# Fitting a minibinder to a fatty acid kinase subunit A-like domain

A β-strand offers backbone hydrogen bonds, but water offers them too. A binder that pairs with one must also cover the surrounding nonpolar side chains without crowding them or stranding polar groups. This site posed that problem on the fatty acid kinase subunit A-like C-terminal domain-containing protein from Eubacteriales. All structures and outcomes here were computed, and none was confirmed by experiment.

Target sequence: MNPSTEDMLNAIDQVNADTVFILPNNKNIILAANQAQMMVKDKKIVVIPTKTVPQGITAIINYVPDMSVEENEETMKQEITSVKTGQVTYAVRDTMIDDKEIKQGDYMGIGDKGILSVGSEVLEVAFQMVKEMMEDGLELISIYYGEEITEEMAGELKERIGKEFTACDIELQYGGQPIYYYIISAE

Starting binder, 65 residues: KKLSLEDLIKKLLKGKKKKIIFPFANGKKKEVKILIFEDDDDKNKVAIIVFLKFDKDDIKKILKQ

Co-folded model of the target and the binder:
């Protein structure tokens, strides 16, 4: 059995509920959630197809305890589609992706549909990634900086994004996440 | 003390006025956090399970989208 499916079944087993909403944070966990949904017979399993942490946050914000399960499912599924996500990480080896040569030691900005930026400087990679994410009509950029990024470095990124996208509100929060230097949402 | 993503999600779930079971880490892996919210008031017995998994092996799968 897939370890993520086992973890999910164990979590479902521990709850005292008739209905369980599952909010994954990537495609593999979505697949595990769908498998758990098929296997569990004694509870109603509702999978919200959240591919990223910011989508999960939006789903939680839009959950209303007094509304029906079906209304909550529909609202959560609709609201997460408006959230664009980009993530900045480090290349651990040389590779070729989307006709881009990526060398060990490069930083990569990864958007919803693939690589948006590559480079040797994390600030430049993050900024270029945000530029590729932006469309007319987006109003809020949320920056979650990881455990290896200082508040000063994150503040420099926020300031630079704010100068480029003057119509957007920019929120900066410590995320503390491993692996991803930045997780950035736009909506 | 800075609030992590996990702390933010816990705060949002607490705003829903219900019992929270935190954290459920399965095994010894730091990359996997499972946050459980249970409804204490029994009109609809609902739980929300939030997965936070960060691991380098998932990067390849993301890039194949």
């Amino acid at each position: 059995m897939n370890p993520s499916t086992e973890d999910m079944l164990n979590a479902i087993d521990q709850v005292n509920a008739d209905t369980v909403f599952i909010l994954p944070n990537n495609k593999n966990i979505i697949l595990a959630a769908n498998q758990a949904q098929m296997m569990v017979k004694d509870k109603k399993i509702v999978v919200i197809p959240t591919k990223t942490v910011p989508q999960g946050i939006t789903a939680i914000i839009n959950y209303v305890p007094d509304m029906s399960v079906e209304e909550n499912e529909e609202t959560m599924k609709q609201e997460i589609t408006s959230v664009k996500t980009g993530q900045v990480t480090y290349a651990v080896r040389d590779t070729m992706i989307d006709d881009k040569e990526i060398k060990q030691g490069d930083y990569m900005g990864i958007g919803d549909k693939g690589i948006l930026s590559v480079g040797s400087e994390v600030l430049e990679v993050a900024f270029q990634m945000v530029k590729e994410m932006m469309e007319d009509g987006l109003e809020l950029i949320s920056i979650y900086y990881g455990e290896e990024i200082t508040e000063e470095m994150a503040g420099e990124l926020k300031e630079r994004i704010g100068k480029e996208f003057t119509a957007c509100d920019i929120e900066l929060q410590y995320g503390g996440q491993p692996i991803y230097y930045y997780i950035i949402s736009a909506e | 003390k800075k609030l992590s993503l996990e702390d933010l999600i816990k705060k949002l779930l607490k705003g829903k006025k219900k019992k929270i079971i935190f954290p459920f880490a399965n095994g010894k892996k730091k990359e996997v956090k499972i946050l459980i919210f249970e409804d204490d008031d029994d009109k609809n017995k609902v739980a929300i399970i939030v997965f936070l998994k960060f691991d380098k092996d998932d990067i390849k799968k993301i890039l194949k989208q």

The third strand of the starting binder paired with the target's strand around Phe21, with a binder helix on either side. Each variant was built on, and compared with, the best design so far, called the template. Mutated residues always belong to the binder, and their contact partners to the target.

## 1. Positions 54, 61 and 65

This variant changed phenylalanine 54 to histidine, lysine 61 to leucine and glutamine 65 to isoleucine. Phe54, in a loop, had nestled among the target's Val53, Gln177, Pro178, Tyr180 and Ile183. Lys61 had touched Asn28, and Gln65 had touched Lys27.

With these mutations, engagement was predicted to be severely impaired, and no reliable pose emerged. A polar imidazole may have suited the largely nonpolar pocket poorly, although the other mutations could have contributed.

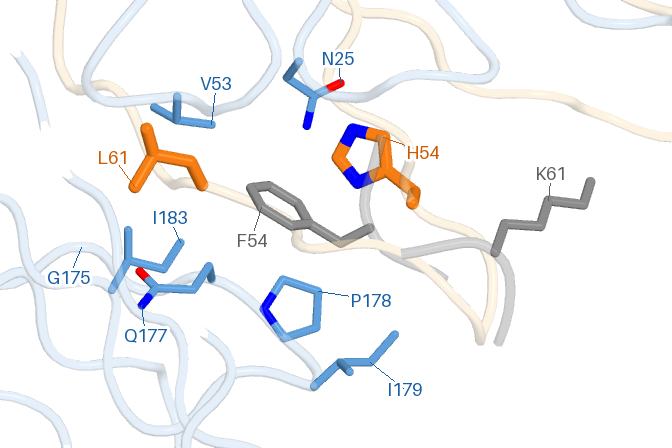
Phenylalanine 54 to histidine and lysine 61 to leucine, overlaid on the template's pose near target Val53, Pro178 and Ile183, with old side chains gray, new ones orange and target residues blue. Here and below, any dashes link polar atoms that lie close in one sampled model; the discussion ignores those that don't recur across predictions.

## 2. Positions 8 and 60

The mutations were leucine 8 to isoleucine and lysine 60 to glutamine, both in helices. Leu8 had grazed the target's Ile57, Tyr144 and Gln173, while Lys60 had sat near the similarly charged Arg93.

In our computational screen, the pair left binding essentially unchanged. Ile8 rested against Tyr144 and Gln173, and Gln60 removed the charge pairing, but these positions were probably too peripheral to matter much. The template stayed.

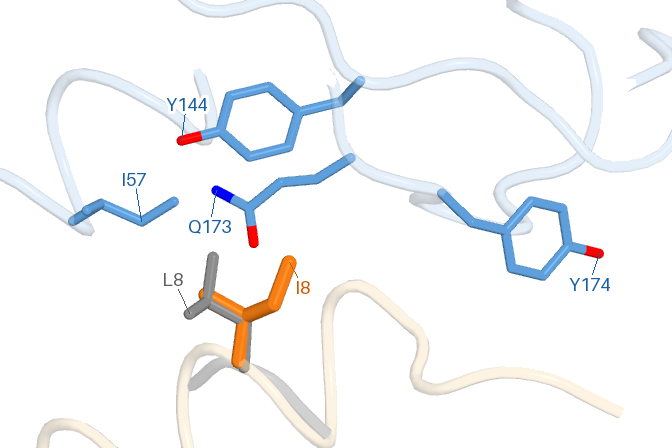
Leucine 8 to isoleucine beside target Ile57, Tyr144 and Gln173.

## 3. Positions 47 and 49

On the pairing strand, this variant changed alanine 47 to leucine and isoleucine 49 to lysine. Ala47 had faced the target's Val15 and Val20, and Ile49 had covered Ala11, Ile12 and Val20.

For this variant, predicted affinity declined steeply, and the complex could not be modelled with confidence. Extra bulk and a charge against this nonpolar surface could each have disturbed the pairing.

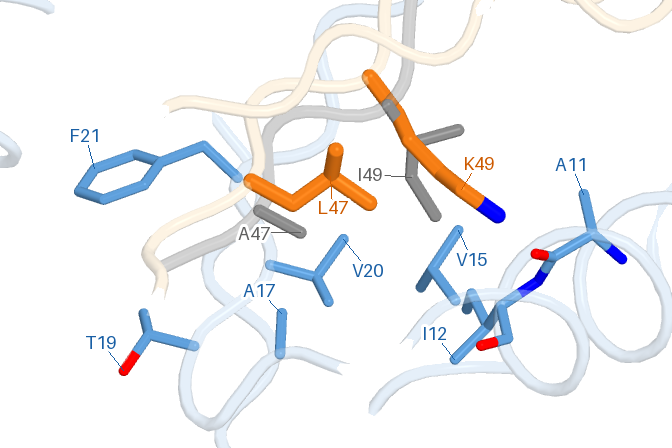
Isoleucine 49 to lysine and alanine 47 to leucine near target Ile12, Val15 and Val20.

## 4. Positions 26, 49 and 60

Here the mutations were asparagine 26 to tyrosine, isoleucine 49 to arginine and lysine 60 to glutamine. Asn26, in a loop, had no lasting partner. Ile49 had covered the target's Ala11, Ile12 and Val20, and Lys60 had neighbored Arg93.

On taking these mutations, the binder was expected to engage far more weakly. Arg49 kept the strand pairing and hydrogen-bonded to the Ala11 backbone, but lost Ile12. Since Tyr26 made no steady contact and Gln60 had been tolerated in variant 2, a charge among nonpolar residues was the likeliest cause.

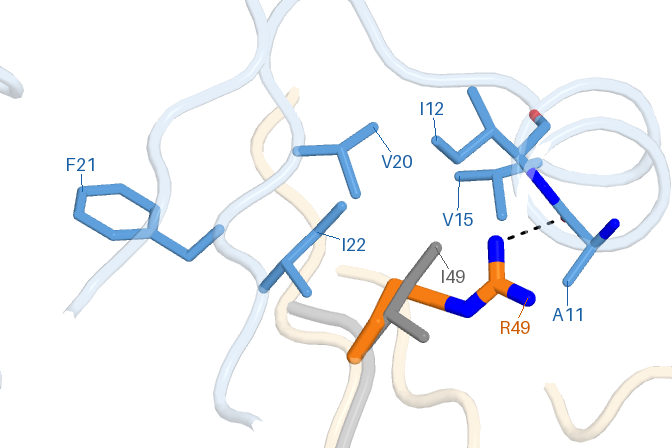
Isoleucine 49 to arginine among target Ala11, Ile12, Val15, Val20 and Ile22.

## 5. Positions 4 and 46

This variant changed serine 4 to threonine and valine 46 to threonine. Ser4, in a loop, had brushed the target's Tyr174 and Gly175. Val46, on the pairing strand, had leaned on Phe21 and Tyr63.

Our screen predicted stronger binding, and the variant became the template. Thr4 remained marginal, while Thr46 kept Phe21 and released Tyr63. Threonine retains valine's strand-friendly branching and adds a hydroxyl, which may have suited a partly exposed position. Elsewhere, binder Phe51 gained a backbone hydrogen bond to target Asn25, and binder Ile62 reached target Ile110. Neither mutation could be credited alone.

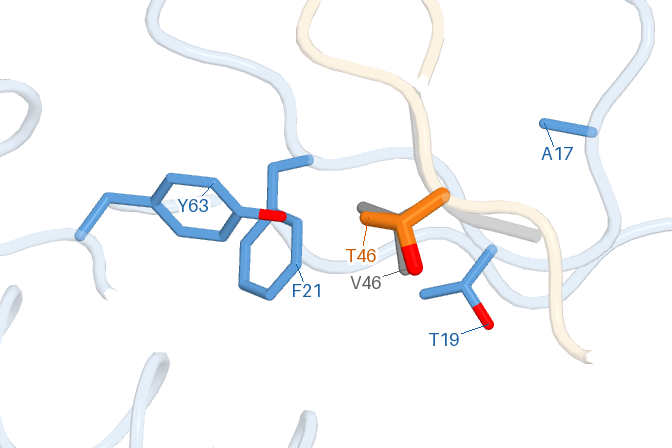
Valine 46 to threonine beside target Phe21 and Tyr63.

## 6. Positions 24, 47 and 53

The mutations were phenylalanine 24 to leucine, alanine 47 to tyrosine and lysine 53 to leucine. Phe24, in a loop, had no steady partner. On the pairing strand, Ala47 had touched the target's Val15, and Lys53 had lain against Ile29.

The computed affinity fell sharply, leaving no trustworthy pose. A large ring at 47 may have strained the pairing, but the effects of the three mutations could not be separated.

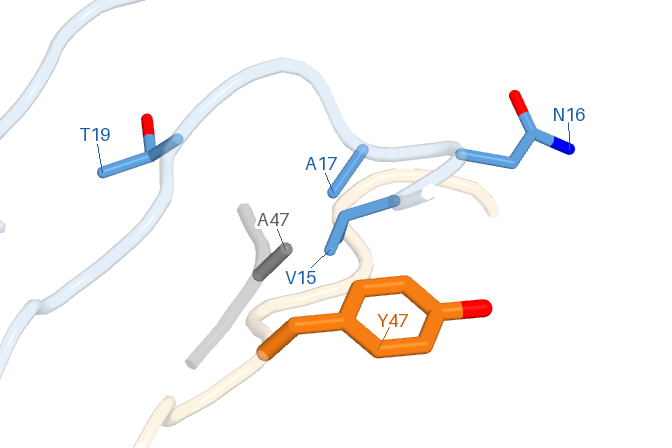
Alanine 47 to tyrosine near target Val15, Asn16 and Ala17.

## 7. Positions 3, 59 and 62

This variant carried leucine 3 to valine, isoleucine 59 to leucine and isoleucine 62 to asparagine. Leu3 had skimmed the target's Tyr174. In the second helix, Ile59 had touched Thr89 and Ile179, and Ile62 had touched Ile110.

With these changes, engagement was predicted to be impaired. Val3 stayed marginal, Leu59 shifted to Ile110 and Tyr180, and Asn62 turned toward Asn26 and Lys27, bonding to the latter's backbone. The new polar contact apparently did not repay the disrupted nonpolar packing.

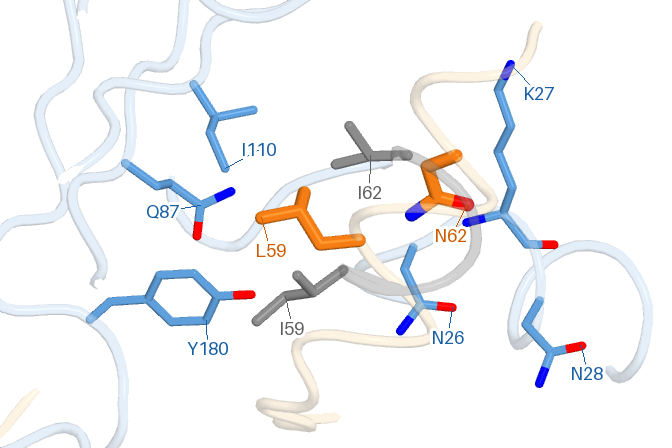
Isoleucine 59 to leucine and isoleucine 62 to asparagine near target Lys27, Ile110 and Tyr180, with the old binder overlaid on the new pose.

## 8. Positions 47 and 60

The mutations were alanine 47 to histidine and lysine 60 to glutamate. Ala47 had faced the target's Val15, and Lys60 now only grazed Val92.

In the screen, this pair was predicted to weaken binding. His47 kept its backbone bonds and reached Ala17, but binder Glu38 lost its hydrogen bond to target Asn16, perhaps displaced by the ring. Glu60 rested on Val92 and formed no salt bridge with Arg93.

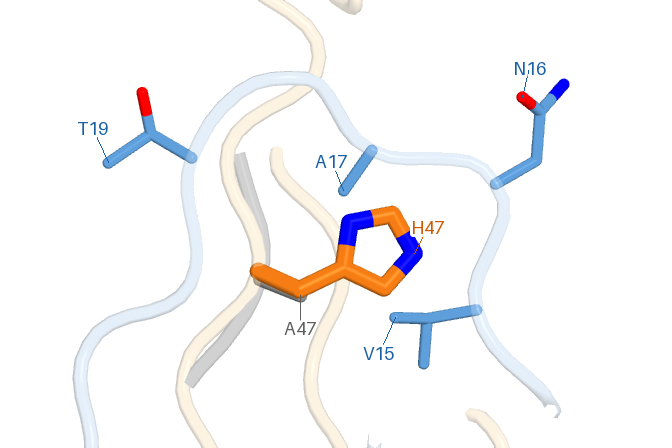
Alanine 47 to histidine beside target Val15, Asn16 and Ala17.

## 9. Positions 12 and 36

This variant changed leucine 12 to histidine and isoleucine 36 to lysine. Leu12, in the first helix, had covered the target's Ile60 and Ile61. Ile36, in the second strand, had touched Ala11.

Modelled affinity dropped substantially. His12 lost Ile60, while Lys36 lay across Ala11 and Val15 and hydrogen-bonded to Gln14. Both mutations put polar groups against nonpolar helix faces, where shedding water was probably costly.

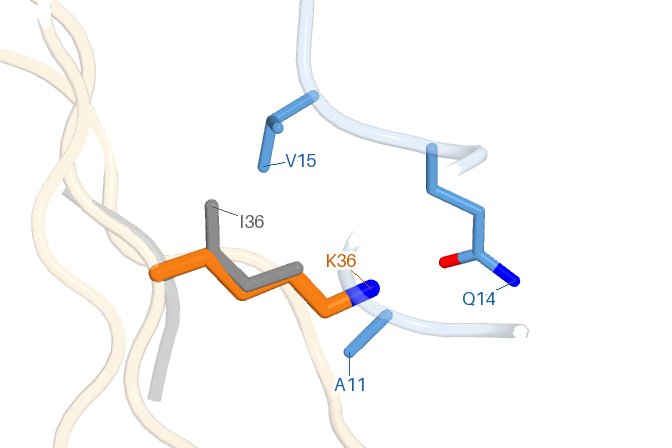
Isoleucine 36 to lysine beside target Ala11, Gln14 and Val15.

## 10. Positions 13 and 62

The mutations, one in each helix, were leucine 13 to threonine and isoleucine 62 to valine. Leu13 had touched the target's Ile60, and Ile62 had touched Ile110.

So altered, the binder was expected to engage less well. Thr13 still met Ile60, but Val62 found no steady partner. Shorter side chains likely buried less surface, despite a new salt bridge between binder Lys30 and target Asp7.

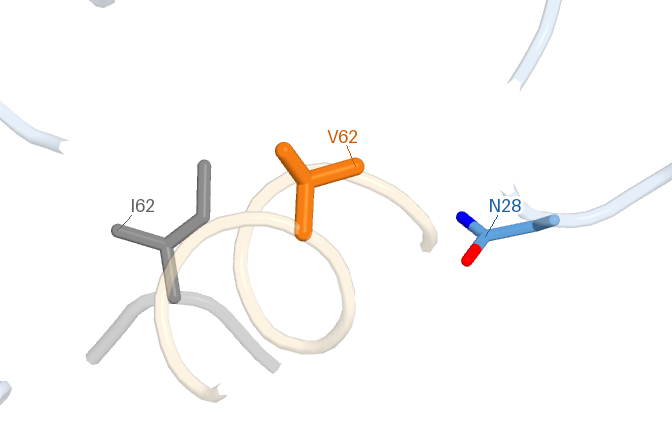
Isoleucine 62 to valine near target Asn28, with the old binder overlaid on the new pose.

## 11. Positions 5, 34 and 51

This variant combined leucine 5 to alanine, isoleucine 34 to leucine and phenylalanine 51 to leucine. Leu5, in the first helix, had sat among the target's Val53, Tyr144, Gly175 and Gln177. On the strands, Ile34 had touched Asp7, and Phe51 had covered Met8, Pro24 and Ile29.

Our screen predicted much weaker binding. Ala5 retained only its backbone bond to Gly175. Leu34 and Leu51 kept their packing partners, although the bond from position 51 to Asn25 vanished. The space vacated at position 5 was the most plausible cause, though it was not tested alone.

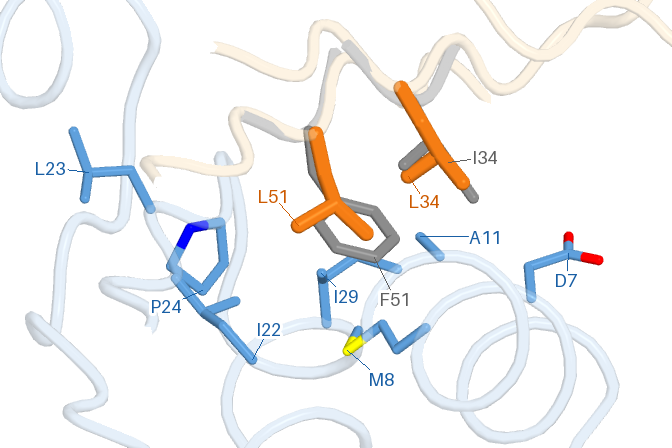
Phenylalanine 51 to leucine and isoleucine 34 to leucine near target Asp7, Met8, Pro24 and Ile29.

## 12. Positions 2, 45 and 53

The mutations were lysine 2 to arginine, lysine 45 to phenylalanine and lysine 53 to arginine. Lys2 had touched the target's Tyr174. At opposite ends of the pairing strand, Lys45 had touched Ala17 and Lys53 had touched Ile29.

For this variant, predicted affinity declined. Arg2 hydrogen-bonded to Tyr145, Phe45 added contact with Asp18, and Arg53 bonded through its backbone to Asn25. Binder Phe51 lost target Pro24 and Asn25, but the contacts did not clearly explain the outcome.

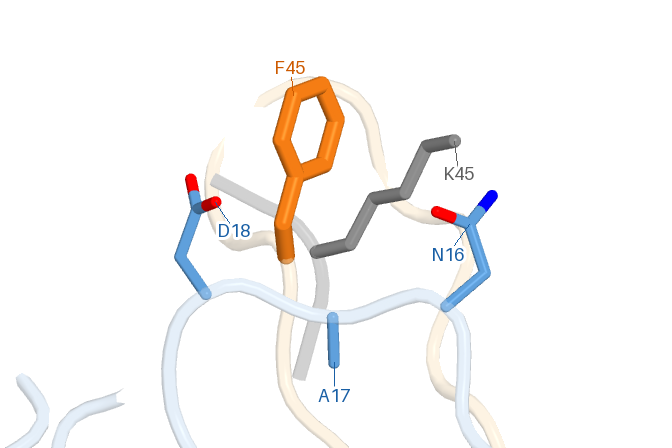
Lysine 45 to phenylalanine beside target Asn16, Ala17 and Asp18.

## 13. Positions 22 and 48

This variant changed phenylalanine 22 to asparagine and isoleucine 48 to asparagine. Phe22, in a loop, had touched the target's Gln14. Ile48, in the middle of the pairing strand, had rested on Phe21 and Tyr63.

With both mutations, engagement was predicted to be greatly impaired, and no dependable pose was found. Asparagine favors strands less than isoleucine does and covers aromatic rings poorly. Losing either nonpolar residue might also have loosened the binder's fold.

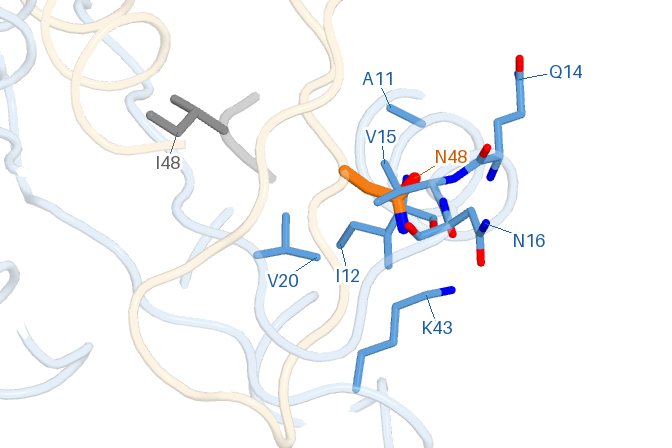
Isoleucine 48 to asparagine overlaid on the template's pose, with target Ala11, Ile12, Val15 and Val20 drawn.

## 14. Positions 9 and 47

The mutations were isoleucine 9 to leucine and alanine 47 to tyrosine. Ile9, in the first helix, had touched the target's Ile60, and Ala47 had touched Val15.

In the screen, the pair was predicted to weaken binding. Leu9 only skimmed Ile57 and Ile60. Tyr47 reached Ala17 and stayed paired, so it alone had probably not abolished the pose in variant 6. As with histidine at this position, binder Glu38 lost target Asn16, again suggesting crowding.

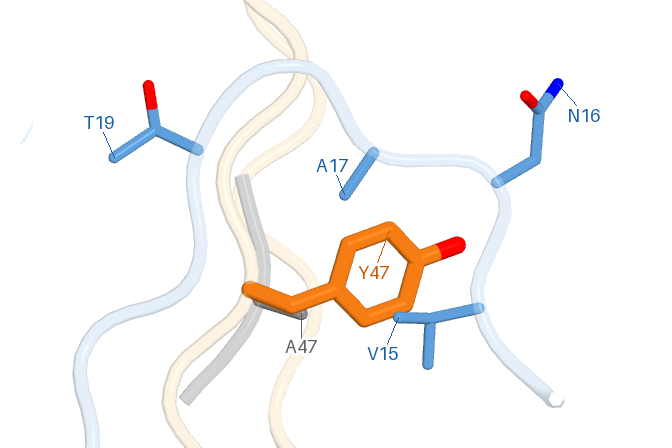
Alanine 47 to tyrosine beside target Val15, Ala17 and Thr19.

## 15. Positions 54, 58 and 63

This variant carried phenylalanine 54 to methionine, aspartate 58 to asparagine and leucine 63 to isoleucine. Phe54 had filled its pocket by the target's Pro178. In the second helix, Asp58 had hydrogen-bonded to Asn26 and Asn28, and Leu63 had touched Arg93, Thr95, Ile97 and Met108.

The computed affinity declined. Met54 held only Gln177 and Pro178, Asn58 had no steady partner, and Ile63 kept only Ile97. Even these conservative mutations each shed contacts, suggesting that exact shape and charge mattered.

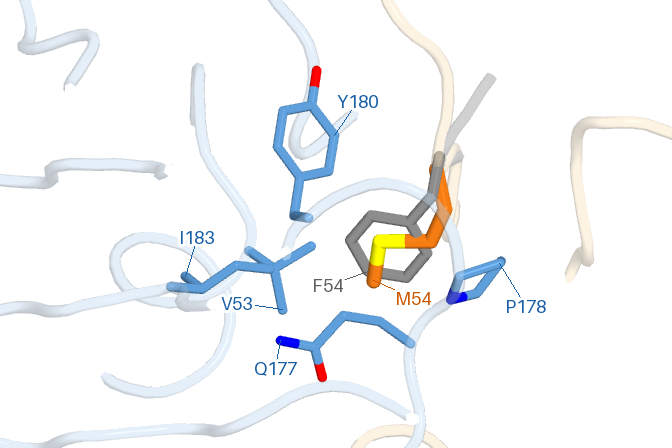
Phenylalanine 54 to methionine near target Val53, Pro178, Tyr180 and Ile183.

## 16. Positions 13, 17 and 54

The mutations were leucine 13 to isoleucine, lysine 17 to valine and phenylalanine 54 to valine. Leu13 had touched the target's Ile60, Lys17 in the first strand had touched Tyr63, and Phe54 had occupied its pocket.

With these mutations, engagement was expected to be far weaker. Ile13 kept Ile60, Val17 scarcely reached Tyr63, and Val54 lost Val53, Tyr180 and Ile183. Valine was probably too short to span the pocket.

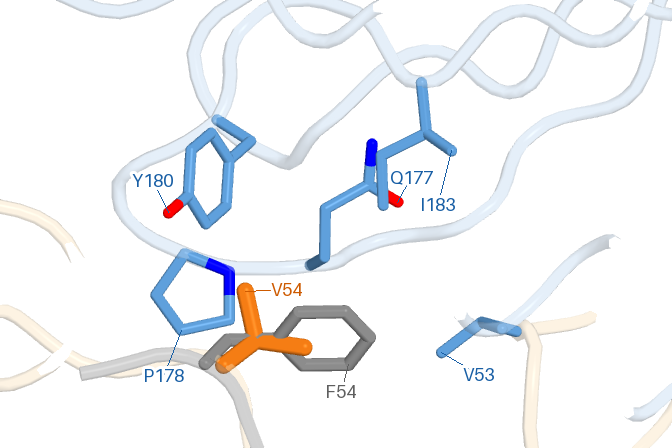
Phenylalanine 54 to valine near target Val53, Pro178, Tyr180 and Ile183.

## 17. Positions 22, 24 and 64

This variant changed phenylalanine 22 to tyrosine, phenylalanine 24 to valine and lysine 64 to arginine. In the loop, Phe22 had touched the target's Gln14 and Phe24 had no steady partner. Lys64, in the second helix, had grazed Arg93.

Our screen predicted stronger binding, and the variant became the template. Neither Tyr22 nor Val24 held a lasting contact, and Arg64 sat near the positive Arg93, so direct contacts did not explain the gain. The loop may have resettled, since binder Lys19 now bonded to the backbone of target Gln14, and binder Ile21 met target Ala11 and Gln14.

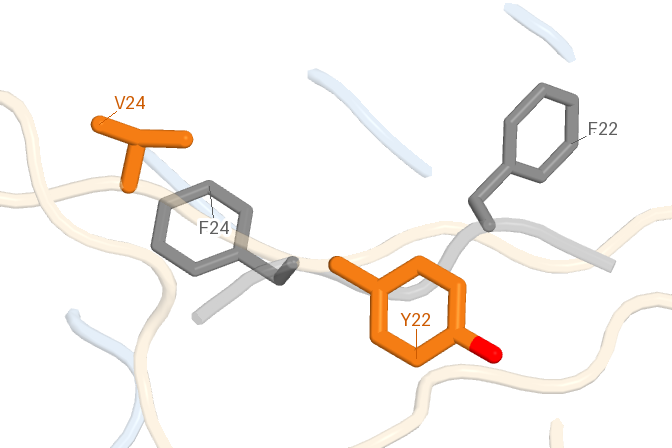
Phenylalanine 24 to valine and phenylalanine 22 to tyrosine, with the old binder overlaid on the new pose and no target residue close enough to draw.

## The resulting design

Variant 17 was the best overall, carrying Thr4 and Thr46 from variant 5 along with Tyr22, Val24 and Arg64. Its interface was modelled with confidence, and it was predicted to bind far better than the starting design.

Final binder: KKLTLEDLIKKLLKGKKKKIIYPVANGKKKEVKILIFEDDDDKNKTAIIVFLKFDKDDIKKILRQ

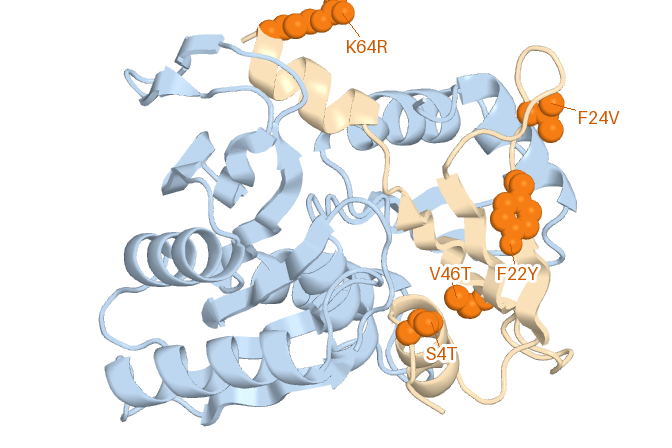
The final complex, with the target pale blue, the binder pale orange and side chains that differ from the start as orange spheres.

## What the predictions favor

Because mutations came in groups, these preferences are inferences. The predictions favor a binder strand paired with target Thr19, Phe21 and Leu23. Along it, they favor small Ala47, branched nonpolar Ile48 and Ile49, and Phe51 over target Met8 and Ile29, with room for a polar threonine at 46.

Around that strand, they favor binder Phe54 spanning the pocket by target Val53, Tyr180 and Ile183, and Leu5 against target Tyr144. Nonpolar binder residues at 9, 12 and 13 suit target Ile60 and Ile61, as Ile36 suits target Ala11 and Val15. In the second helix, Ile59, Ile62 and Leu63 supply packing, while Asp58 bonds to target Asn26 and Asn28.

The predictions disfavor bulk at binder position 47, charge at 49, polar groups at 12, 36 and 48, and smaller side chains at 5, 54 and 62. Extra hydrogen bonds did not rescue variants that lost nonpolar packing. The predicted gains came from changes at the margins that left the central side chains in place.